User: The target is an ABM domain-containing protein from Actinomycetes.

Target sequence: MIRIRGELVCADAAESDAVDHHLPEHAERTRAEPGCLAFEVVPTADPLVWRVDELFRDDDAVGAHRERMDGSAWARATAGIERRYAQVVTEAETG

Starting antibody Fv, numbered sequentially along each chain: VH: QVQLVQSGAEVKKPGASVKVSCKAFGYTFTGYKIHWVRQAPGQGLEWVGWIIPNNGFTNYAQKFQGRVTMTRDTSISTAYMELSRLRSDDTAVYYCAREDLYTWGLDIWGQGTMVTVSS VL: DIQMTQSPSSVSASVGDRVTIACRASESISTFLNWYQQRPGKAPQLLIYAASSLQSGVPSRFSGSGSGTDFTLTINSLQPEDFATYYCQQDSFLPETFGGGTKLEIK

The predicted pose of the binder on its target:
């Protein structure tokens, strides 16, 4: 069981609006993945910062999530947004 | 009001099992993780594990793996923790606590359940 | 597992004092650190989440700071009700872990 927690740190309101707009579909599709045990992206007191909580069965499930996300509307809409994760930084955590 | 109400104190012999209940009021039970945290007399807080009430998934601290079982009954908004093969060092107050969706902190705690294990 | 070390284990202070309590994680936990207050005989109460964010209803004399491995809880101008035990807790990695606690006593 792998927990991944981090932040989406938006540069401006346009990036934050893109998160808000695309999140419902992205969350629904992520929760439908067989290896996804839980998924949340929630706002914070800072309107430019979102907290990400992901729970996966194993590393293969994390990989499947990244593969499904590649080329998605979510990935395109949020591509420029800074990601800060507690785990060791990897390119795969562009998410 | 939002609250968690736990079952009453228990006195057990070594080798027995105990099952503590935690009933949620005033919020949508299936929307929030429930944690279990214990505190031995005069000691600090120790994380036991959590349950996701929506799907029943659990994670336990390694120390309790194989002795603890966390369950829930969503029809009565109640979480349960069962600890088996009790020993004297399991004597503690056992808390349930809700993980808030926004803060992820444990924002609502039950009143605690004292479990005493004595020979 | 992430080890959470609090210091000091206890501190004596007077009403009106400023107190700082430290918490150190054995590995980086970013900002995923919460602080709890526990009065004798009571359940813990959330004070600070996300290292520095004040929980609703908590007085502004409480503040949190830090990221990575080193975190601080500060209480400005202690009040009689602040004499309690304080715990940090990391919620980055499973299993979640608490610090050993810091007991704040009246001098």
């Amino acid at each position: 069981m792998i927990r991944i927690r981090g932040e989406l740190v938006c540069a401006d309101a346009a990036e934050s609006d893109a998160v808000d707009h695309h999140l419902p579909e992205h969350a629904e599709r992520t929760r439908a993945e067989p290896g996804c045990l839980a998924f949340e992206v929630v706002p914070t007191a800072d309107p430019l910062v979102w907290r990400v909580d992901e729970l996966f069965r194993d590393d293969d499930a994390v990989g499947a999530h990244r593969e499904r996300m590649d080329g998605s509307a979510w990935a395109r809409a949020t591509a420029g947004i800074e990601r800060r994760y507690a785990q060791v930084v990897t390119e795969a955590e562009t998410g | 009001q939002v609250q968690l109400v736990q079952s009453g104190a228990e006195v057990k012999k070594p080798g027995a099992s105990v099952k503590v209940s935690c009933k949620a009021f005033g919020y949508t039970f299936t929307g929030y993780k429930i944690h279990w945290v214990r505190q031995a007399p005069g000691q600090g807080l120790e994380w036991v594990g959590w349950i996701i009430p929506n799907n029943g998934f659990t994670n336990y601290a390694q120390k309790f793996q194989g002795r603890v079982t966390m369950t829930r009954d969503t029809s009565i908004s109640t979480a349960y923790m069962e600890l088996s093969r009790l020993r004297s060092d399991d004597t503690a107050v056992y808390y349930c606590a809700r993980e808030d969706l926004y803060t992820w902190g444990l924002d609502i705690w039950g009143q605690g359940t004292m479990v005493t294990v004595s020979s | 597992d992430i080890q959470m070390t609090q210091s000091p284990s206890s501190v004596s202070a007077s009403v009106g004092d400023r107190v700082t309590i430290a918490c150190r994680a054995s590995e980086s936990i970013s900002t995923f650190l919460n602080w709890y207050q526990q009065r004798p005989g009571k359940a813990p109460q959330l004070l600070i989440y996300a290292a520095s964010s004040l929980q609703s209803g908590v007085p502004s004399r409480f503040s949190g700071s830090g990221s990575g491995t080193d975190f601080t809880l500060t209480i400005n101008s202690l009040q009689p009700e602040d004499f309690a035990t304080y715990y940090c807790q990391q919620d980055s990695f499973l299993p979640e872990t608490f610090g050993g606690g810091t007991k704040l006593e009246i001098k």

Model: All structures and binding effects here are model predictions, so experiments might show something different.

User: What does heavy Trp104Pro do?

Model: This variant is expected to be a much weaker binder than the start. In CDR-H3, the tryptophan lies against target Arg5, Val42, Arg51, Val52 and Asp53. With proline, no reliable complex is predicted, probably because its small ring cannot cover that stretch of strands.

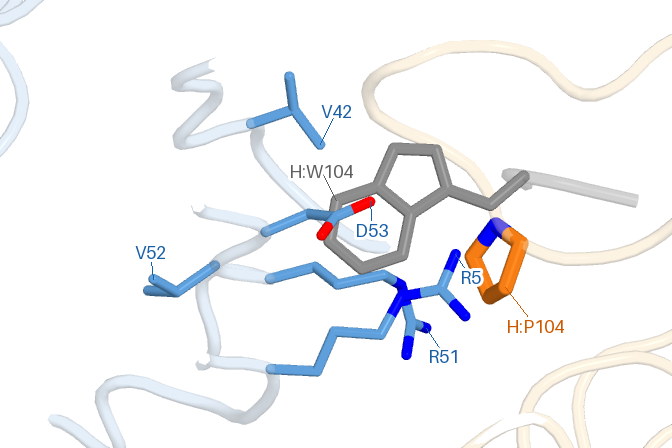
Heavy Trp104Pro near target Arg5, Arg51 and Asp53, with the old side chain gray, the new one orange and target residues blue. Here and below, any dashes link polar atoms that lie close in one sampled model; the text goes by what most predictions agree on, which may be fewer bonds.

User: What about light Ser92Ala?

Model: A stronger binder is expected, and it becomes the current lead. The CDR-L3 serine only grazes target Arg3, Arg5 and Ala86, whereas the alanine's backbone hydrogen-bonds to target Gln87. Heavy Trp50 and Glu99 also gain contacts with target Arg3, and light Phe93 with target Ala86. Dropping the hydroxyl may let the loop settle more closely.

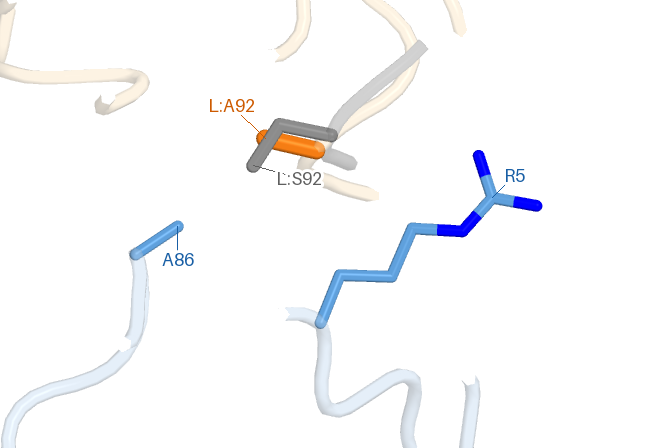
Light Ser92Ala beside target Arg5 and Ala86.

User: And heavy Trp104Glu?

Model: Expect a much weaker binder than the current lead. The ring's packing against target Arg5, Arg51, Val52 and Asp53 gives way to an uncertain placement. Glutamate could in principle pair with the arginines, but charge seems a poor substitute for a broad, flat surface.

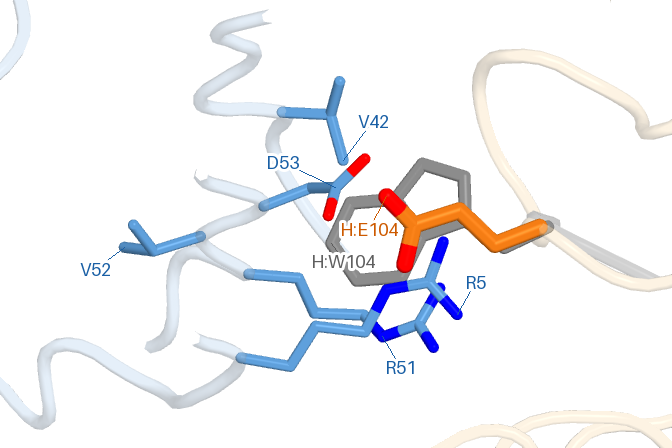
Heavy Trp104Glu, laid onto the earlier design's pose, near target Arg5, Arg51 and Asp53.

User: How does heavy Lys33Arg + heavy Trp50Asp fare?

Model: It is expected to be a stronger binder, so both edits join light Ala92 in the current lead. In CDR-H1, Arg33 keeps lysine's salt bridge to target Asp53, though it sits near the like charges of target Arg3 and Arg5. In CDR-H2, Trp50 packs against target Met1, Arg3 and Leu55, while Asp50 merely brushes Arg3. Elsewhere, heavy Leu101 gains contact with target Glu40, and heavy Glu99 loses its bridge to target Arg3. The aspartate may ease the crowding of positive charge, but neither edit can be credited alone.

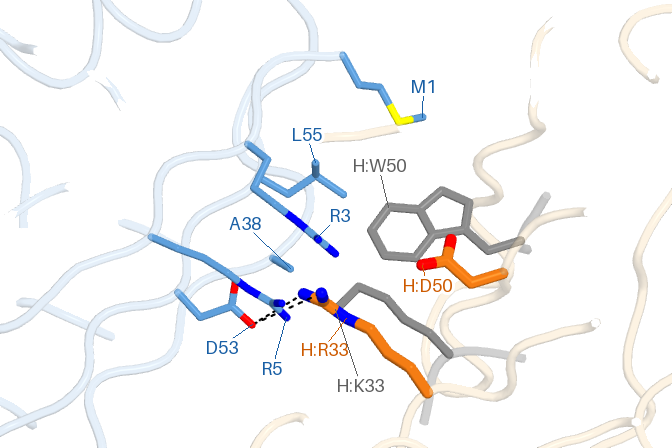
Heavy Lys33Arg + heavy Trp50Asp among target Met1, Arg3, Arg5, Asp53 and Leu55.

User: What happens with heavy Trp104Ser?

Model: The prediction is a far weaker binder. Tryptophan spans target Arg5 and Arg51 through Asp53, and with serine the antibody finds no convincing position. Such a short side chain presumably leaves that patch uncovered.

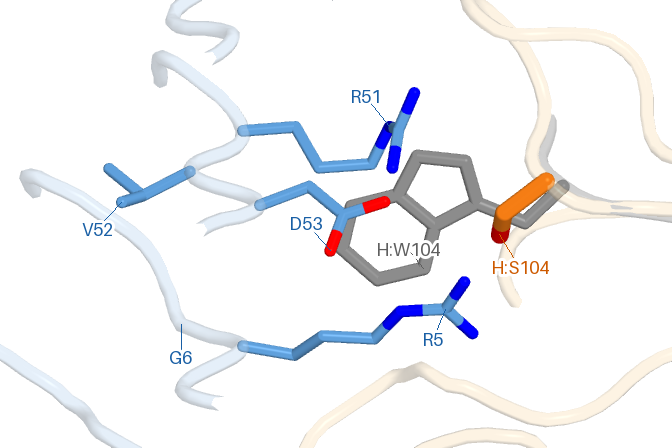
Heavy Trp104Ser with target Arg5, Arg51, Val52 and Asp53.

User: And light Glu96Arg?

Model: That is expected to be a much weaker binder. The CDR-L3 glutamate forms salt bridges with target Arg3 and Arg5, and the variant has no dependable pose. Reversing the charge likely turns attraction into repulsion.

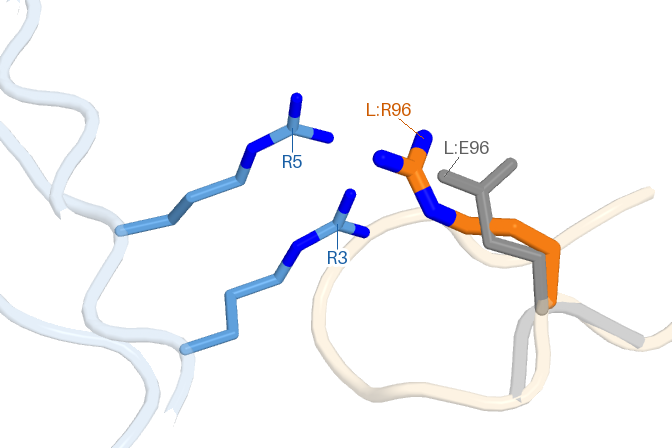
Light Glu96Arg, overlaid on the earlier design's pose, beside target Arg3 and Arg5.

User: What comes of light Ala92Phe?

Model: A far weaker binder is expected. Alanine's backbone bond to target Gln87 is replaced by ring packing against target Arg5 and Ala86, and the antibody shifts. Heavy CDR-H2 picks up the target's C-terminal tail, but light Ser30 and Phe32 lose target Ala86, and light Phe93 loses target Gln87. The ring appears too bulky for the original fit.

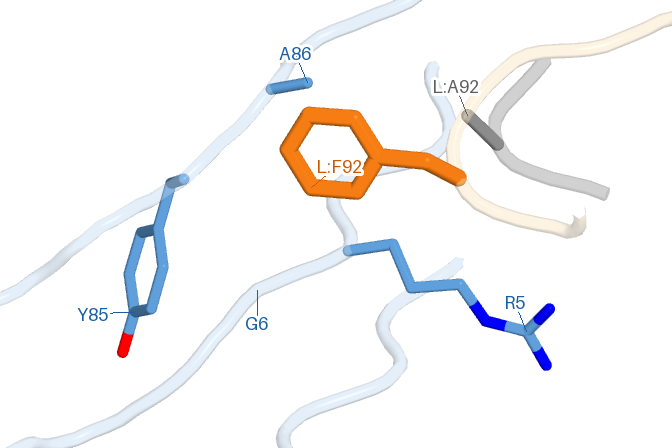
Light Ala92Phe near target Arg5, Gly6, Tyr85 and Ala86.

User: How about heavy Arg33Phe?

Model: It is predicted to be a much weaker binder. Arginine pairs with target Asp53, which phenylalanine cannot do, and no trustworthy complex emerges. That salt bridge may be worth more than relief from the nearby positive charges.

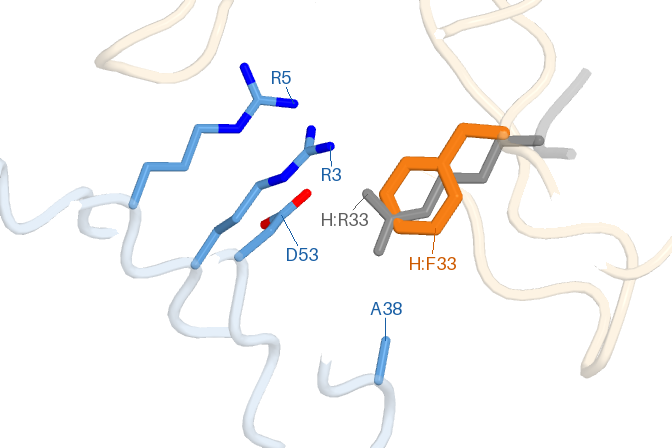
Heavy Arg33Phe with target Arg3, Arg5, Ala38 and Asp53.

User: What does heavy Trp104Pro do in the current lead?

Model: Again, expect a far weaker binder. Tryptophan still rests on target Arg5, Arg51, Val52 and Asp53, and proline again leaves the pose unresolved. The edits carried forward do not appear to compensate for the missing ring.

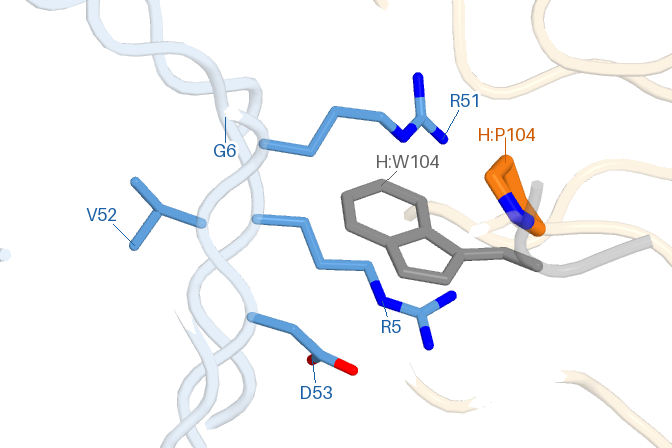
Heavy Trp104Pro, placed on the earlier design's pose, near target Arg5, Arg51 and Asp53.

User: And heavy Leu101Lys?

Model: This variant is expected to be a stronger binder and becomes the current lead. The CDR-H3 leucine packs against target Glu40, while lysine only skims target Val42. No salt bridge to Glu40 appears, so the contacts do not explain the gain.

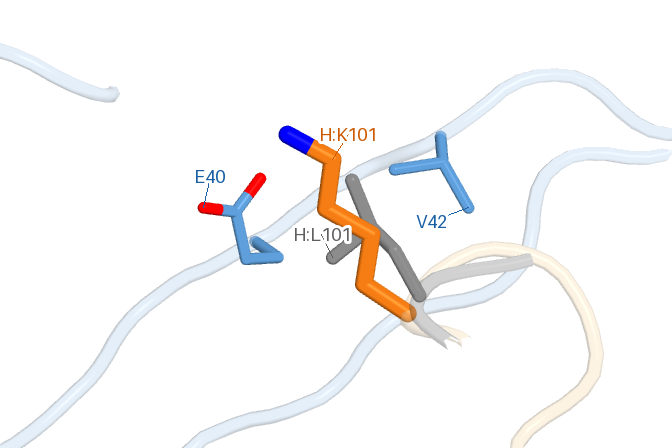
Heavy Leu101Lys beside target Glu40 and Val42.

User: What about light Asp91Thr?

Model: Predicted binding is about the same, and the current lead keeps Asp91. Both residues hydrogen-bond to target Arg3 and Arg5 through their backbone, and threonine adds a hydrogen bond to Arg5. In this setting, the backbone seems to matter more than the charge.

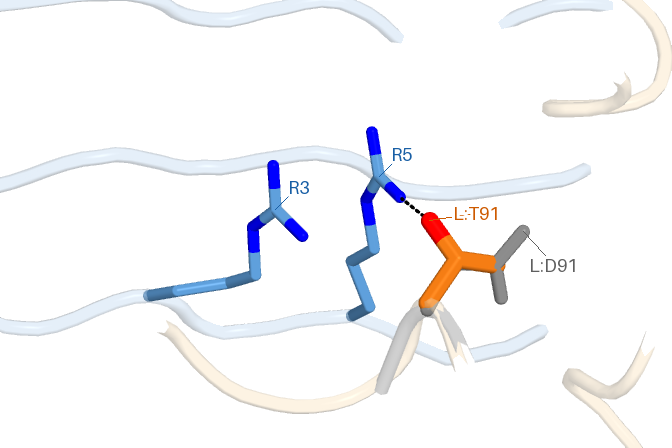
Light Asp91Thr next to target Arg3 and Arg5.

User: How does heavy Thr103Gln turn out?

Model: It is expected to be a much weaker binder. Threonine's backbone hydrogen-bonds to target Arg51, which glutamine hardly reaches. Target Arg5 also trades its salt bridge with light Glu96 for one with light Asp91. The branched threonine may help hold CDR-H3 in shape beside heavy Trp104.

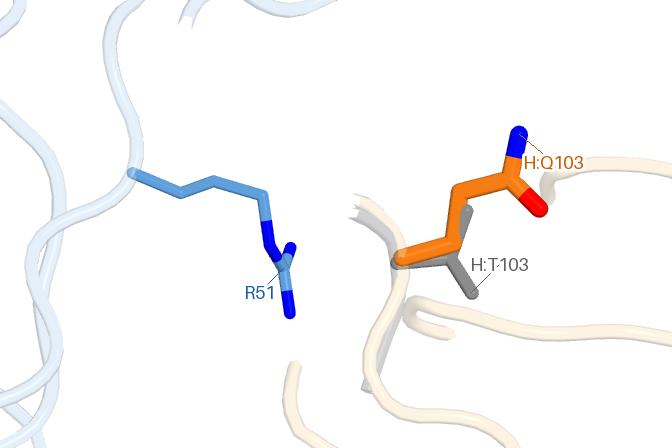
Heavy Thr103Gln beside target Arg51.

User: And heavy Arg33Phe + heavy Phe57Tyr?

Model: The pair is expected to give a far weaker binder. Phe33 rests against target Ala38 and gives up the bridge to target Asp53, while Tyr57 keeps phenylalanine's packing with target Met1 and Leu37. Position 33 is the likelier cause, since that edit alone also fares badly in an earlier lead.

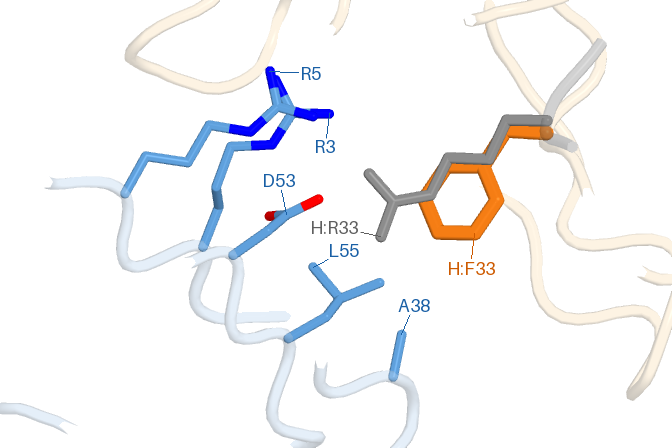
Heavy Arg33Phe among target Arg3, Arg5, Ala38, Asp53 and Leu55.

User: What does light Ala92Ser do?

Model: Restoring serine is expected to make a much weaker binder. Both residues form the backbone hydrogen bond to target Gln87 here, so the contacts do not account for the drop. It does agree with the earlier preference for alanine.

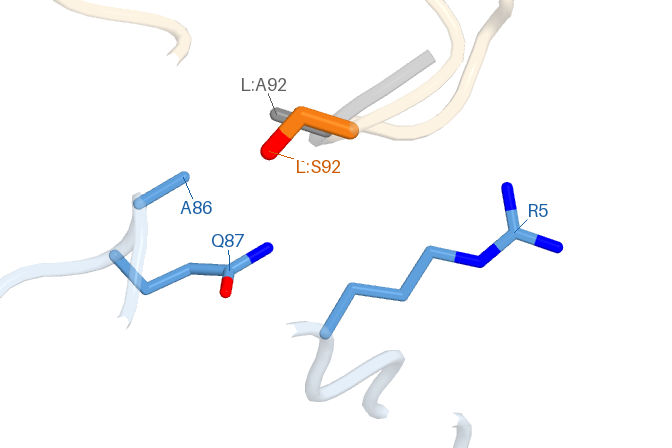
Light Ala92Ser near target Arg5, Ala86 and Gln87.

User: How about heavy Asp50Glu + light Asp91Tyr?

Model: Expect a far weaker binder. In the current lead, heavy Asp50 sits at the edge of target Arg3, and light Asp91's backbone holds target Arg3 and Arg5. The variant cannot be placed with confidence. Larger side chains may crowd these arginines, though the two edits' effects cannot be separated.

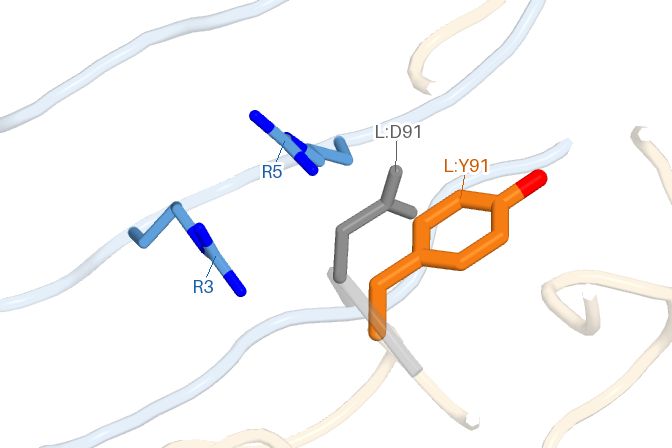
Light Asp91Tyr with target Arg3 and Arg5.

User: What happens with heavy Phe57Val + light Glu96Trp?

Model: A much weaker binder is predicted. Valine keeps target Met1 but exchanges Leu37 for Thr94, and tryptophan makes only glancing contact where glutamate bridges target Arg3 and Arg5. The pose shifts, and light Phe32 comes off target Arg5 and Arg51. Lost charge pairing and altered packing could both contribute.

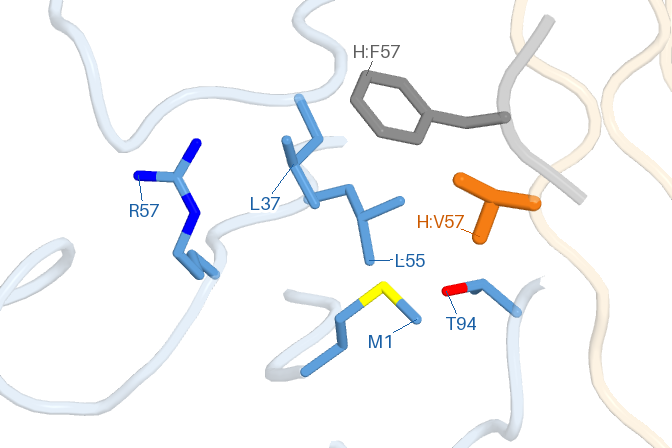
Heavy Phe57Val near target Met1, Leu37 and Thr94.

User: And heavy Ile52Thr + light Asp91Ser?

Model: This variant is expected to be a weaker binder. The CDR-H2 isoleucine lightly touches target Leu37, Ala38 and Leu55, whereas threonine makes no lasting contact. Serine keeps aspartate's backbone bonds to target Arg3 and Arg5. Losing the hydrophobic touch may matter, but either edit could be responsible.

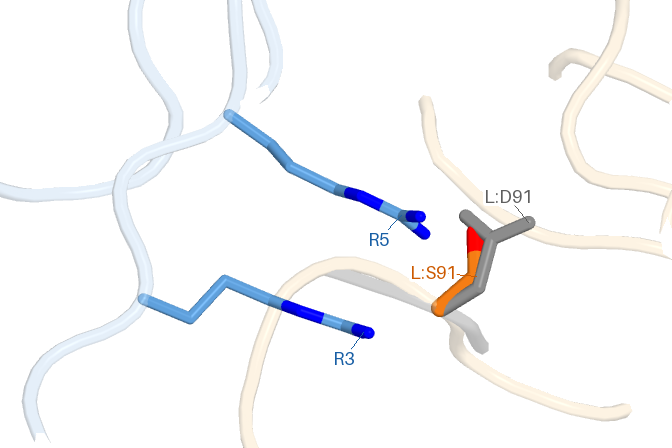
Light Asp91Ser beside target Arg3 and Arg5.

User: Which design is best overall?

Model: The design with light Ser92Ala + heavy Lys33Arg + heavy Trp50Asp + heavy Leu101Lys is expected to be a much stronger binder than the start, and its interface is predicted with confidence.

Its sequence: VH: QVQLVQSGAEVKKPGASVKVSCKAFGYTFTGYRIHWVRQAPGQGLEWVGDIIPNNGFTNYAQKFQGRVTMTRDTSISTAYMELSRLRSDDTAVYYCAREDKYTWGLDIWGQGTMVTVSS VL: DIQMTQSPSSVSASVGDRVTIACRASESISTFLNWYQQRPGKAPQLLIYAASSLQSGVPSRFSGSGSGTDFTLTINSLQPEDFATYYCQQDAFLPETFGGGTKLEIK

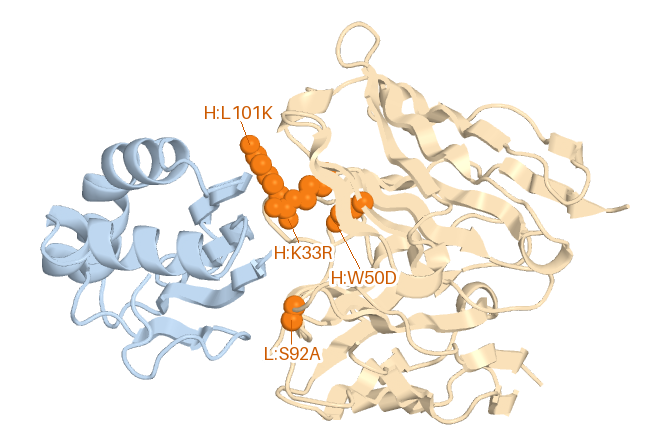
The whole final complex, with the target pale blue, the binder pale orange and side chains that differ from the start as orange spheres.

User: What does this target want from a binder?

Model: The predictions favor aromatic cover and matched charges across the target's strands. Heavy Trp104 supplies a broad ring over target Arg5 and Arg51 through Asp53. Acidic light Glu96 pairs with target Arg3 and Arg5, heavy Glu99 also meets Arg5, and basic heavy Arg33 pairs with target Asp53. Around them, heavy Phe57 covers target Met1 and Leu37, and light Phe32 and Phe93 lie against target Ala86.

Where the binder's backbone makes the bonds, compact residues are favored: threonine at heavy 103, aspartate or threonine at light 91, and alanine at light 92. Lysine is preferred at heavy 101 for unclear reasons, and heavy Asp50 is supported only together with Arg33.

The predictions argue against replacing heavy Trp104 with a small or acidic residue, lengthening heavy 103 to glutamine, removing the positive charge at heavy 33 or the negative one at light 96, and adding a hydroxyl or a ring at light 92.